# Design review: a nanobody against archaeal GTP-dependent dephospho-CoA kinase

Target kinase: MQLKLDKPLVVTPEYRERFSRMPEVLVTKESQLSFLSSKVLITVGDAVTATALKYEIIPKLSIIDLKTKRDDKMPLPPDKWDRTLRVTNPAGSITPELWGFVEDSIKFKGKTLIIVQGEEDLASIPCIVYAPEGAIVIYGVPDKGIAVYEVGECLRKVVLGEIEKLIGD

Starting nanobody: DVQLQASGGGSVQAGGSLRLSCVASQNIDRFLKMGWYRQVPGSQRERVALILGDYIKYAGSVEGRFTISRDNAKNSIYLQMNNLKPEDSAVYYCRARSSSSYWGQGTQVTVSS

Folding the sequences together gives this model.
Amino acid sequence: MQLKLDKPLVVTPEYRERFSRMPEVLVTKESQLSFLSSKVLITVGDAVTATALKYEIIPKLSIIDLKTKRDDKMPLPPDKWDRTLRVTNPAGSITPELWGFVEDSIKFKGKTLIIVQGEEDLASIPCIVYAPEGAIVIYGVPDKGIAVYEVGECLRKVVLGEIEKLIGD
Amino acid sequence: DVQLQASGGGSVQAGGSLRLSCVASQNIDRFLKMGWYRQVPGSQRERVALILGDYIKYAGSVEGRFTISRDNAKNSIYLQMNNLKPEDSAVYYCRARSSSSYWGQGTQVTVSS
């Protein structure tokens, strides 16, 4: 499936709220994630990426925020991934460049780290759109735990329907 | 510059079928959303069907009778219209959308009782 942005996709606070309630599983203990080593894993956020590394899992794609990196001294050494990309993504939107980097990284045969200057958490949206069937996308939900998405046709169609509502007619 | 060419309209009796085609001058994977609209003189143009990636949505009045499809290799979208009714008579337009919106010229569909 191909779906290209030519301008930033603006994500409303209402959609962010609905999206954060979509995961099938909200995990409150990191030990519940150790079984993910057999899956194509995508992590969005510094904390869940560090958790994956703690369990010796190098995600297919990790997307981290420069601000969280300054606050957290936990090492996320870039040499764990086969390549590192850098992008600016202002809060409240998903830029075409970040969108394209996610698509390209999922198609790339190696493992990619994307370092976002700005807001990285909305990148979970294109991760769900492009990830292969059965891939796992995880991100942290502040004060709630770790959201786990298993990508499939049903979840992808729900996310695409929400994107259609955001862009309107 | 993007050009869309809609074709396949015509006259048909109620209960009949037509298949509309819309061919783009550029690779259609550049568009975020594509769709079909229709307009009766004196009315606003209404959306009939849209396609965005694998997501498809129909107007309630045509759901179950019309099918939108996409063929990237032919730079085309289609509208298969089955069990046509006189109220489906309209000029049909295809649309491709990115940050800009591009419209095809209309193709007339006339359904007689």

The site joins the two ends of the target: the N-terminal loop M1 to K7, a helix face running from K157 to I167, and the tail residues G168 and D169. Target L3, L5, L160 and I167 offer hydrophobic surface, while D6, E164 and D169 are acidic.

All structures and binding outcomes here are computed, not measured. Numbering is sequential along each chain and follows no antibody scheme. Mutations are always in the binder, and each variant is compared with the parent sequence, the best design up to that point.

## 1. D54W+S98K+S99Y

D54 in CDR2 rests against target M1. In CDR3, S98 and S99 hydrogen-bond to target D6, and S99 also touches K7. The binder bearing D54W+S98K+S99Y is predicted to engage the target far less tightly than the parent sequence. No reliable pose emerges, possibly because the larger side chains crowd the target's N-terminal loop.

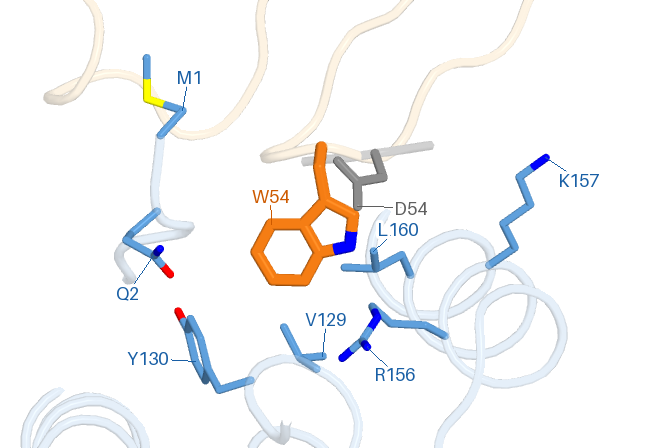
D54W, with the old side chain in gray, the new one in orange, and target residues including M1, Q2 and L160 in blue. These views use one predicted model apiece and draw its polar contacts as dashes; the discussion ignores those that don't recur across predictions.

## 2. L52Y+Y55W

In CDR2, L52 contacts target L3, L160 and E164, while Y55 lies along the helix at L160, G161 and E164. The predicted effect of L52Y+Y55W on affinity is strongly detrimental. The binder cannot be placed with confidence, and the added bulk may not fit against the helix.

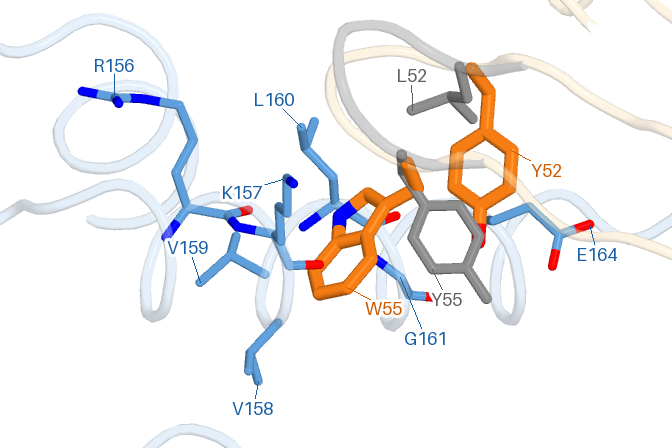
L52Y+Y55W laid onto the earlier design's pose, near target L160, G161 and E164.

## 3. D29N+L32F+R95K

In CDR1, D29 touches target Q2 and L32 meets L3, L5 and I167. R95 in CDR3 forms a salt bridge with target D169. The modelled effect of D29N+L32F+R95K on binding is a large reduction, with no dependable pose. Lysine keeps the charge and asparagine the size, so phenylalanine's bulk is a plausible but unisolated cause.

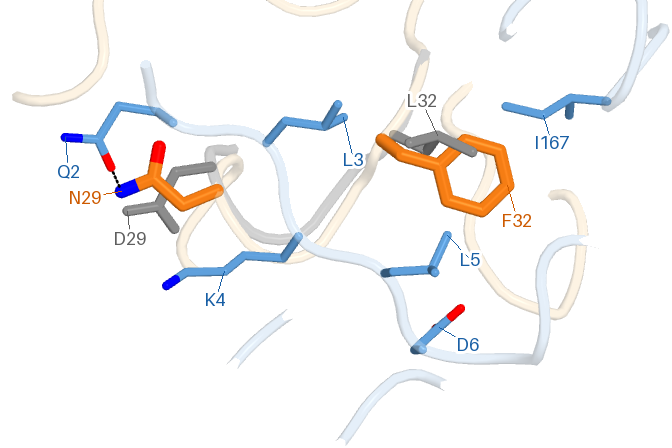
D29N+L32F beside target Q2, L3, L5 and I167.

## 4. D54T+S99T

D54 contacts target M1, and S99 holds D6 through both backbone and side chain while touching K7. Applied to the parent sequence, D54T+S99T strongly disfavors predicted binding. The complex is too uncertain to read contacts from. Threonine keeps serine's hydroxyl, but its branching may suit position 99 poorly.

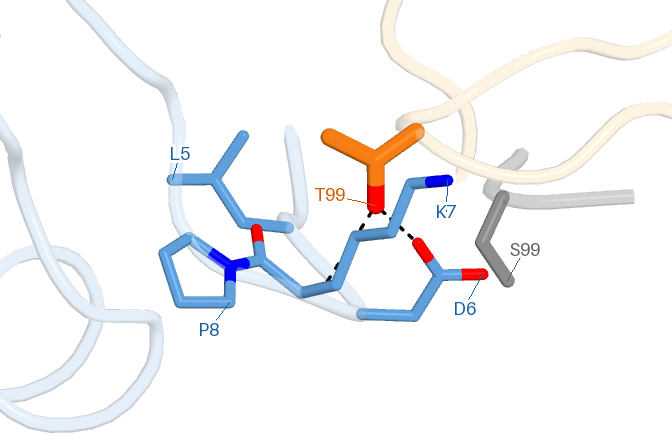
S99T beside target L5, D6, K7 and P8.

## 5. L32F+R97Y+S99P

L32 sits against target L3, L5 and I167, R97 hydrogen-bonds to the backbone of I167, G168 and D169, and S99 bonds to D6. Consider L32F+R97Y+S99P, which is expected to worsen binding greatly. No trustworthy pose results. Proline lacks a backbone NH and tyrosine cannot reproduce arginine's hydrogen bonding, so CDR3 may lose its hold on both ends of the target.

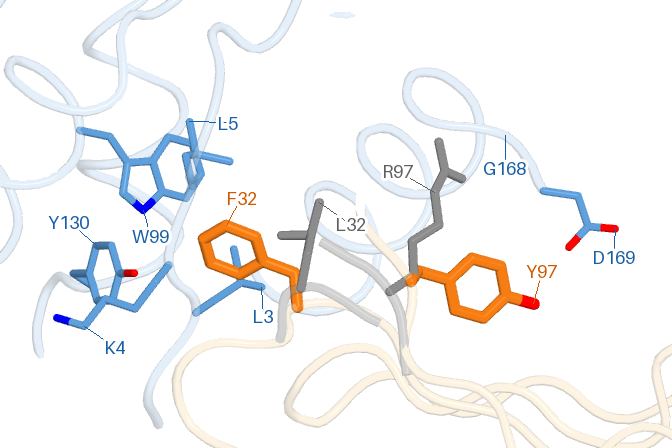
L32F+R97Y laid onto the earlier design's pose, near target L3, L5, G168 and D169.

## 6. D29H+L50K+R97Q

D29 touches target Q2, L50 in CDR2 leans on E164, and R97 bonds to the backbone of the target's tail. With D29H+L50K+R97Q, the binder is predicted to hold the target far less tightly than the parent sequence, and its placement is unresolved. Burying a lysine at 50 or removing the charge at 97 could each be costly.

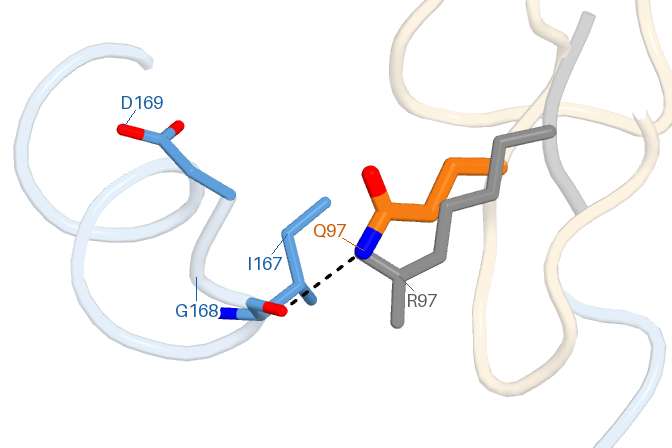
R97Q beside target I167, G168 and D169.

## 7. K33R+L52H+G53H

K33 in CDR1 forms a salt bridge with target E164, touches I167 and bonds to the G168 backbone. L52 contacts target L3, L160 and E164, while G53 only grazes M1 and L3. The computed effect of K33R+L52H+G53H on affinity is detrimental.

The pose shifts. R33 keeps only the G168 bond, H52 hydrogen-bonds to E164, and H53 meets M1. Binder R30 gains target K4 and D6, but binder L32 loses L5, and framework residues Y37 and R47 lose their bonds to target D169 and E164, respectively. The gains on the loop apparently do not repay the losses around the helix and tail.

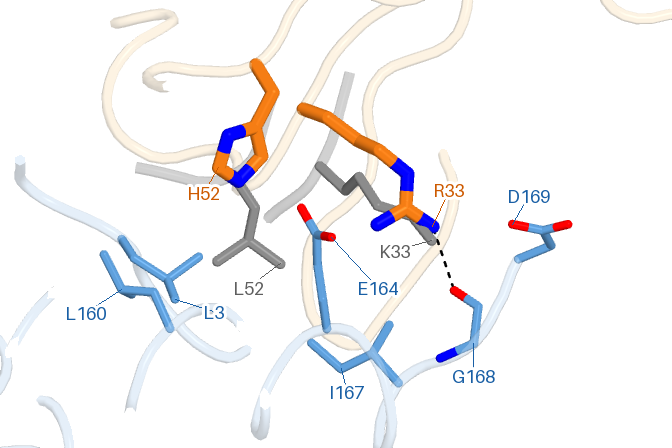
K33R+L52H among target L3, L160, E164 and G168.

## 8. L32Y+Y55M+S98R

L32 contacts target L3, L5 and I167, Y55 covers the helix around G161, and S98 bonds to D6. Judged against the parent sequence, the effect of L32Y+Y55M+S98R is a large reduction in predicted binding. Without a credible pose, crowding at 32 or 98 cannot be separated from loss of the ring at 55.

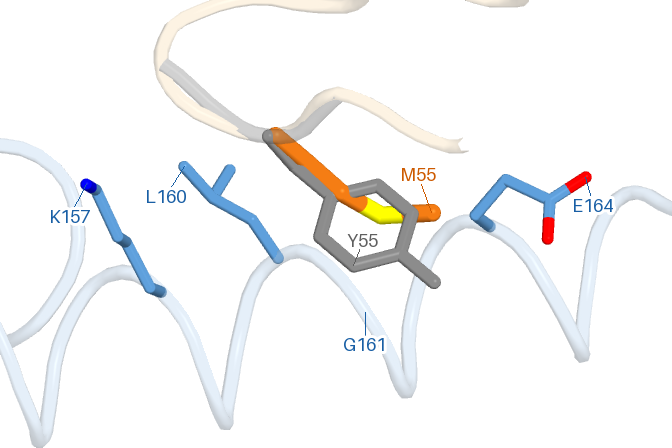
Y55M laid onto the earlier design's pose, near target K157, L160, G161 and E164.

## 9. D29S+Y55W

D29 rests on target Q2, and Y55 on L160, G161 and E164. In the model, D29S+Y55W strongly disfavors binding and leaves no reliable pose. Both variants containing Y55W fare badly, which suggests that tryptophan fits this helix face poorly, although neither tests it alone.

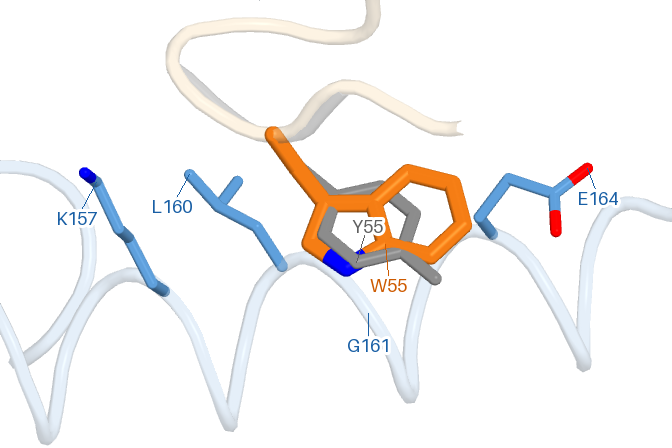
Y55W beside target K157, L160, G161 and E164.

## 10. D29Q+D54T+S98K

D29, D54 and S98 line the target's N-terminal loop at Q2, M1 and D6, respectively. Consider D29Q+D54T+S98K, which tends to worsen predicted binding. Q29 and T54 keep their partners, while K98 touches D6 without serine's hydrogen bond, a possible source of the loss. Because the pose survives D54T and S98K here, suspicion in variants 1 and 4 moves toward position 99.

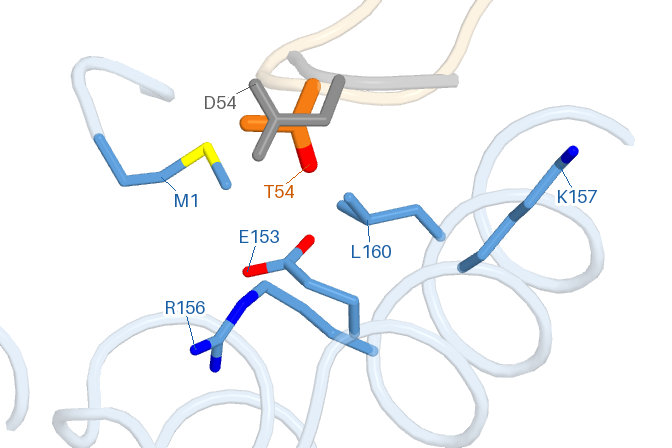
D54T near target M1, R156, K157 and L160.

## 11. D29T+L32V

D29 touches target Q2, and L32 reaches L3, L5 and I167. The binder bearing D29T+L32V is predicted to engage the target more tightly than the parent sequence, and both mutations are carried forward. T29 still touches Q2, while V32 retains only I167. The contacts do not explain the gain, though compact, branched residues may help CDR1 settle.

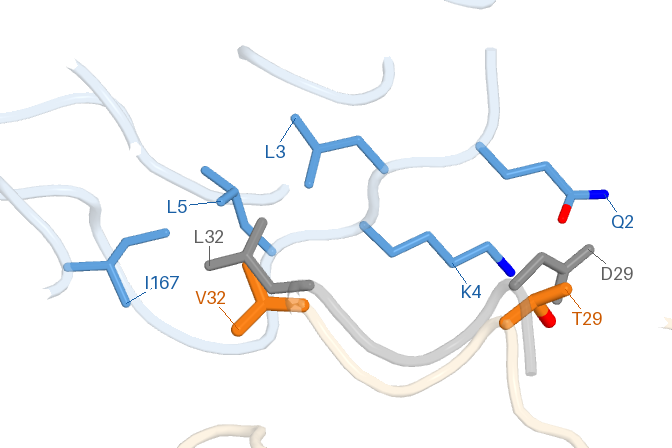
D29T+L32V beside target Q2, L3, L5 and I167.

## 12. L52T+D54N+R97T

In the new parent sequence, L52 contacts target L3 and E164, D54 touches M1, and R97 bonds to the backbone from I167 to D169. The expected effect of L52T+D54N+R97T on affinity is severely detrimental. No convincing complex forms, and threonine may be too short to replace either leucine's packing or arginine's reach.

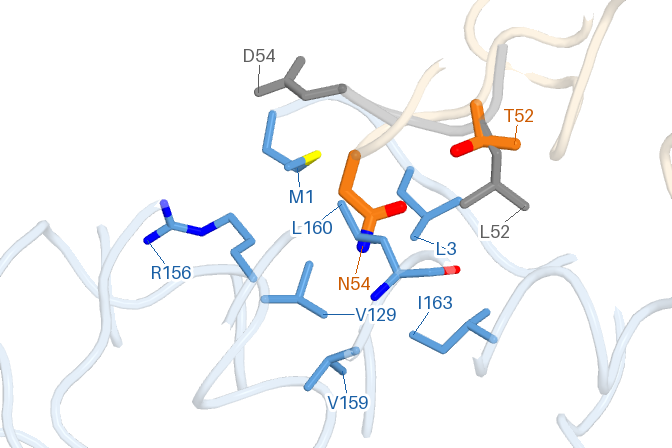
L52T+D54N laid onto the earlier design's pose, near target M1, L3 and L160.

## 13. L50I+R95H+R97K

L50 leans on target E164, R95 pairs with D169, and R97 bonds to the tail's backbone. The effect of L50I+R95H+R97K on predicted binding is an improvement, so all three join the parent sequence.

I50 keeps the E164 contact, and H95 touches D169 without a salt bridge. K97 lies against I167 and D169 and bonds to the D169 backbone. Binder K33 gains a salt bridge to D169 and packing against E164, and binder V32 now reaches L3. Replacing the arginines may let the tail settle toward K33, but no single mutation can take the credit.

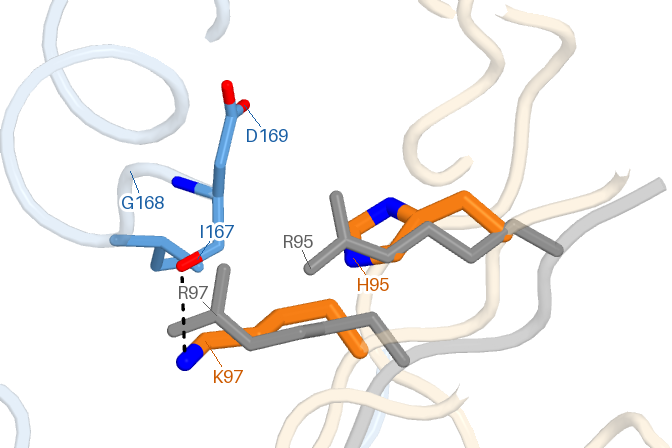
R95H+R97K beside target I167, G168 and D169.

## 14. L52F+Y55F

L52 contacts target L3 and E164, and Y55 contacts L160, G161 and E164. Applied to the parent sequence, L52F+Y55F strongly disfavors modelled binding. F52 adds target L160, I163 and I167, while F55 trades E164 for K157. The wider contact does not account for the loss. The ring at 52 may crowd the helix, or the hydroxyl at 55 may matter.

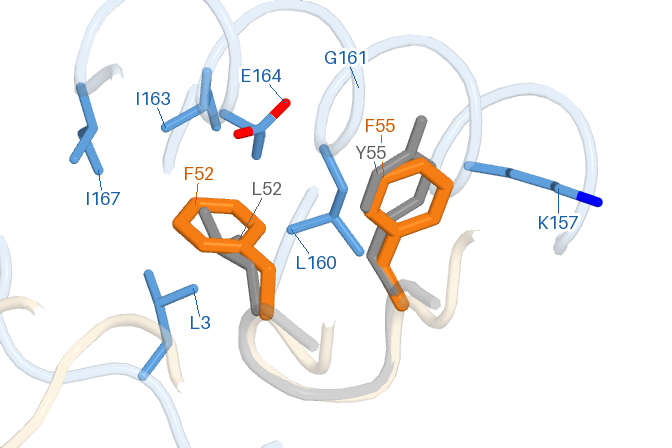
L52F+Y55F against target L3, K157, L160, I163 and E164.

## 15. L52I+Y55F+S99G

L52 touches target L3 and E164, Y55 lies on the helix, and S99 engages D6 and K7. Consider L52I+Y55F+S99G, which is predicted to worsen binding sharply.

I52 keeps leucine's partners, but F55 loses E164 and G99 retains only the backbone bond to D6. Binder K97 gains target G168, while binder K33 loses its packing against E164. The missing hydroxyls at 55 and 99 are plausible causes.

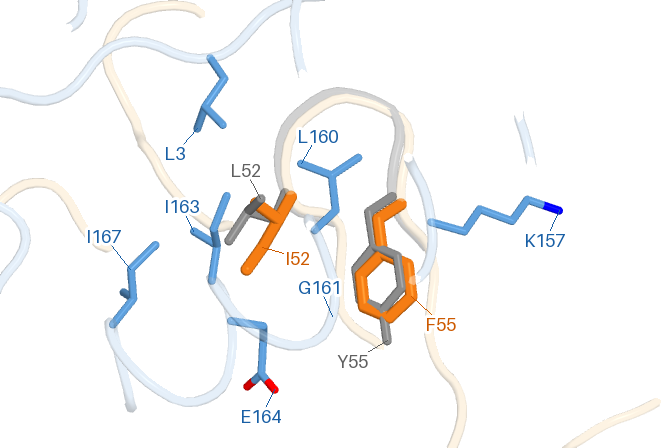
L52I+Y55F against target L3, L160, G161 and E164.

## 16. Y55N+S99Q

Y55 covers target L160, G161 and E164, and S99 bonds to D6 beside K7. The binder bearing Y55N+S99Q is expected to engage the target far less tightly than the parent sequence. Its position is uncertain. Asparagine probably covers too little of the helix, and glutamine may be too long to bond as serine does.

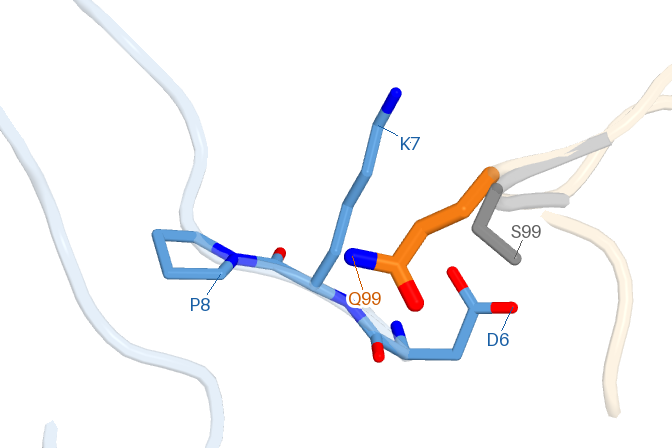
S99Q laid onto the earlier design's pose, near target D6, K7 and P8.

## 17. V32F+K33R

V32 touches target L3 and I167, while K33 bridges E164 and D169 and bonds to the G168 backbone. The predicted effect of V32F+K33R on affinity is strongly detrimental.

F32 adds target K4, L5 and I163, and R33 keeps lysine's bonds and adds I167. However, binder Y37 and H95 no longer lie against D169. The extra bulk may displace the tail, consistent with the poor showing of other variants that enlarge either position.

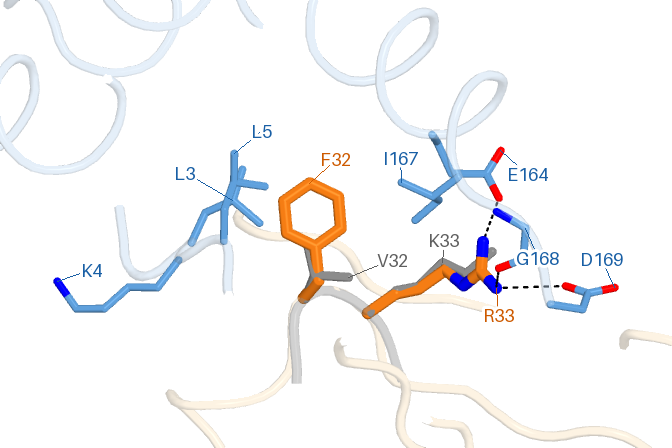
V32F+K33R among target L3, L5, E164, I167 and D169.

## 18. K33N+S99D

K33 holds target E164, G168 and D169, and S99 holds D6 and touches K7. The computed effect of K33N+S99D on binding is a large reduction, and no pose is dependable. Charge is a likely reason, since N33 removes a positive partner for E164 and D169, while D99 would put an acid beside D6.

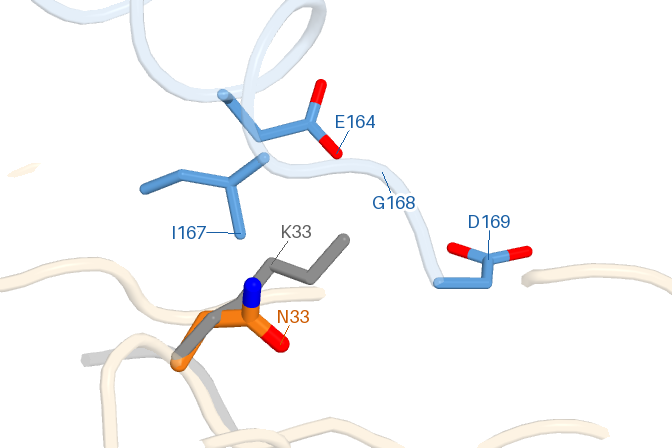
K33N laid onto the earlier design's pose, near target E164, I167, G168 and D169.

## The resulting design

The best design is variant 13, which carries D29T+L32V+L50I+R95H+R97K. It is predicted to bind far better than the starting nanobody, with moderate confidence in the modelled interface.

Final sequence: DVQLQASGGGSVQAGGSLRLSCVASQNITRFVKMGWYRQVPGSQRERVAIILGDYIKYAGSVEGRFTISRDNAKNSIYLQMNNLKPEDSAVYYCHAKSSSSYWGQGTQVTVSS

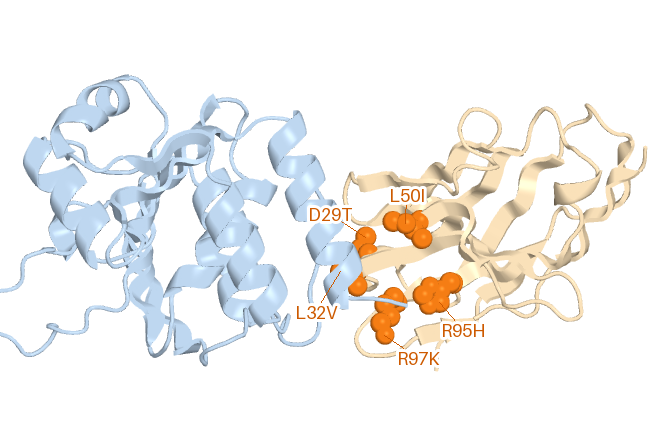
The whole final complex, with the target in pale blue, the binder in pale orange, and side chains that differ from the start as orange spheres.

## What this target wants from a binder

The predictions favor positive and hydrogen-bonding side chains around target E164 and D169. Binder K33 and R47 form salt bridges with both, supported at D169 by Y37, H95 and K97. Histidine at 95 and lysine at 97, introduced together with I50, do better than the starting arginines. Variants that replace K33, or leave position 97 uncharged, all fare worse.

On the hydrophobic surface, the predictions favor modest aliphatic residues: binder V32 against target L3 and I167, and L52 against L3 and E164. Binder Y55 is best kept as tyrosine along the helix. At the N-terminal loop, they favor binder S98 and S99, whose small hydroxyl side chains bond to target D6, with T29 against Q2 and D54 against M1.

The predictions argue against aromatic residues at binder positions 32 and 52, and against replacing Y55 or either serine, even when a mutation adds contacts. Every variant combines mutations, so these preferences are inferences from recurring patterns.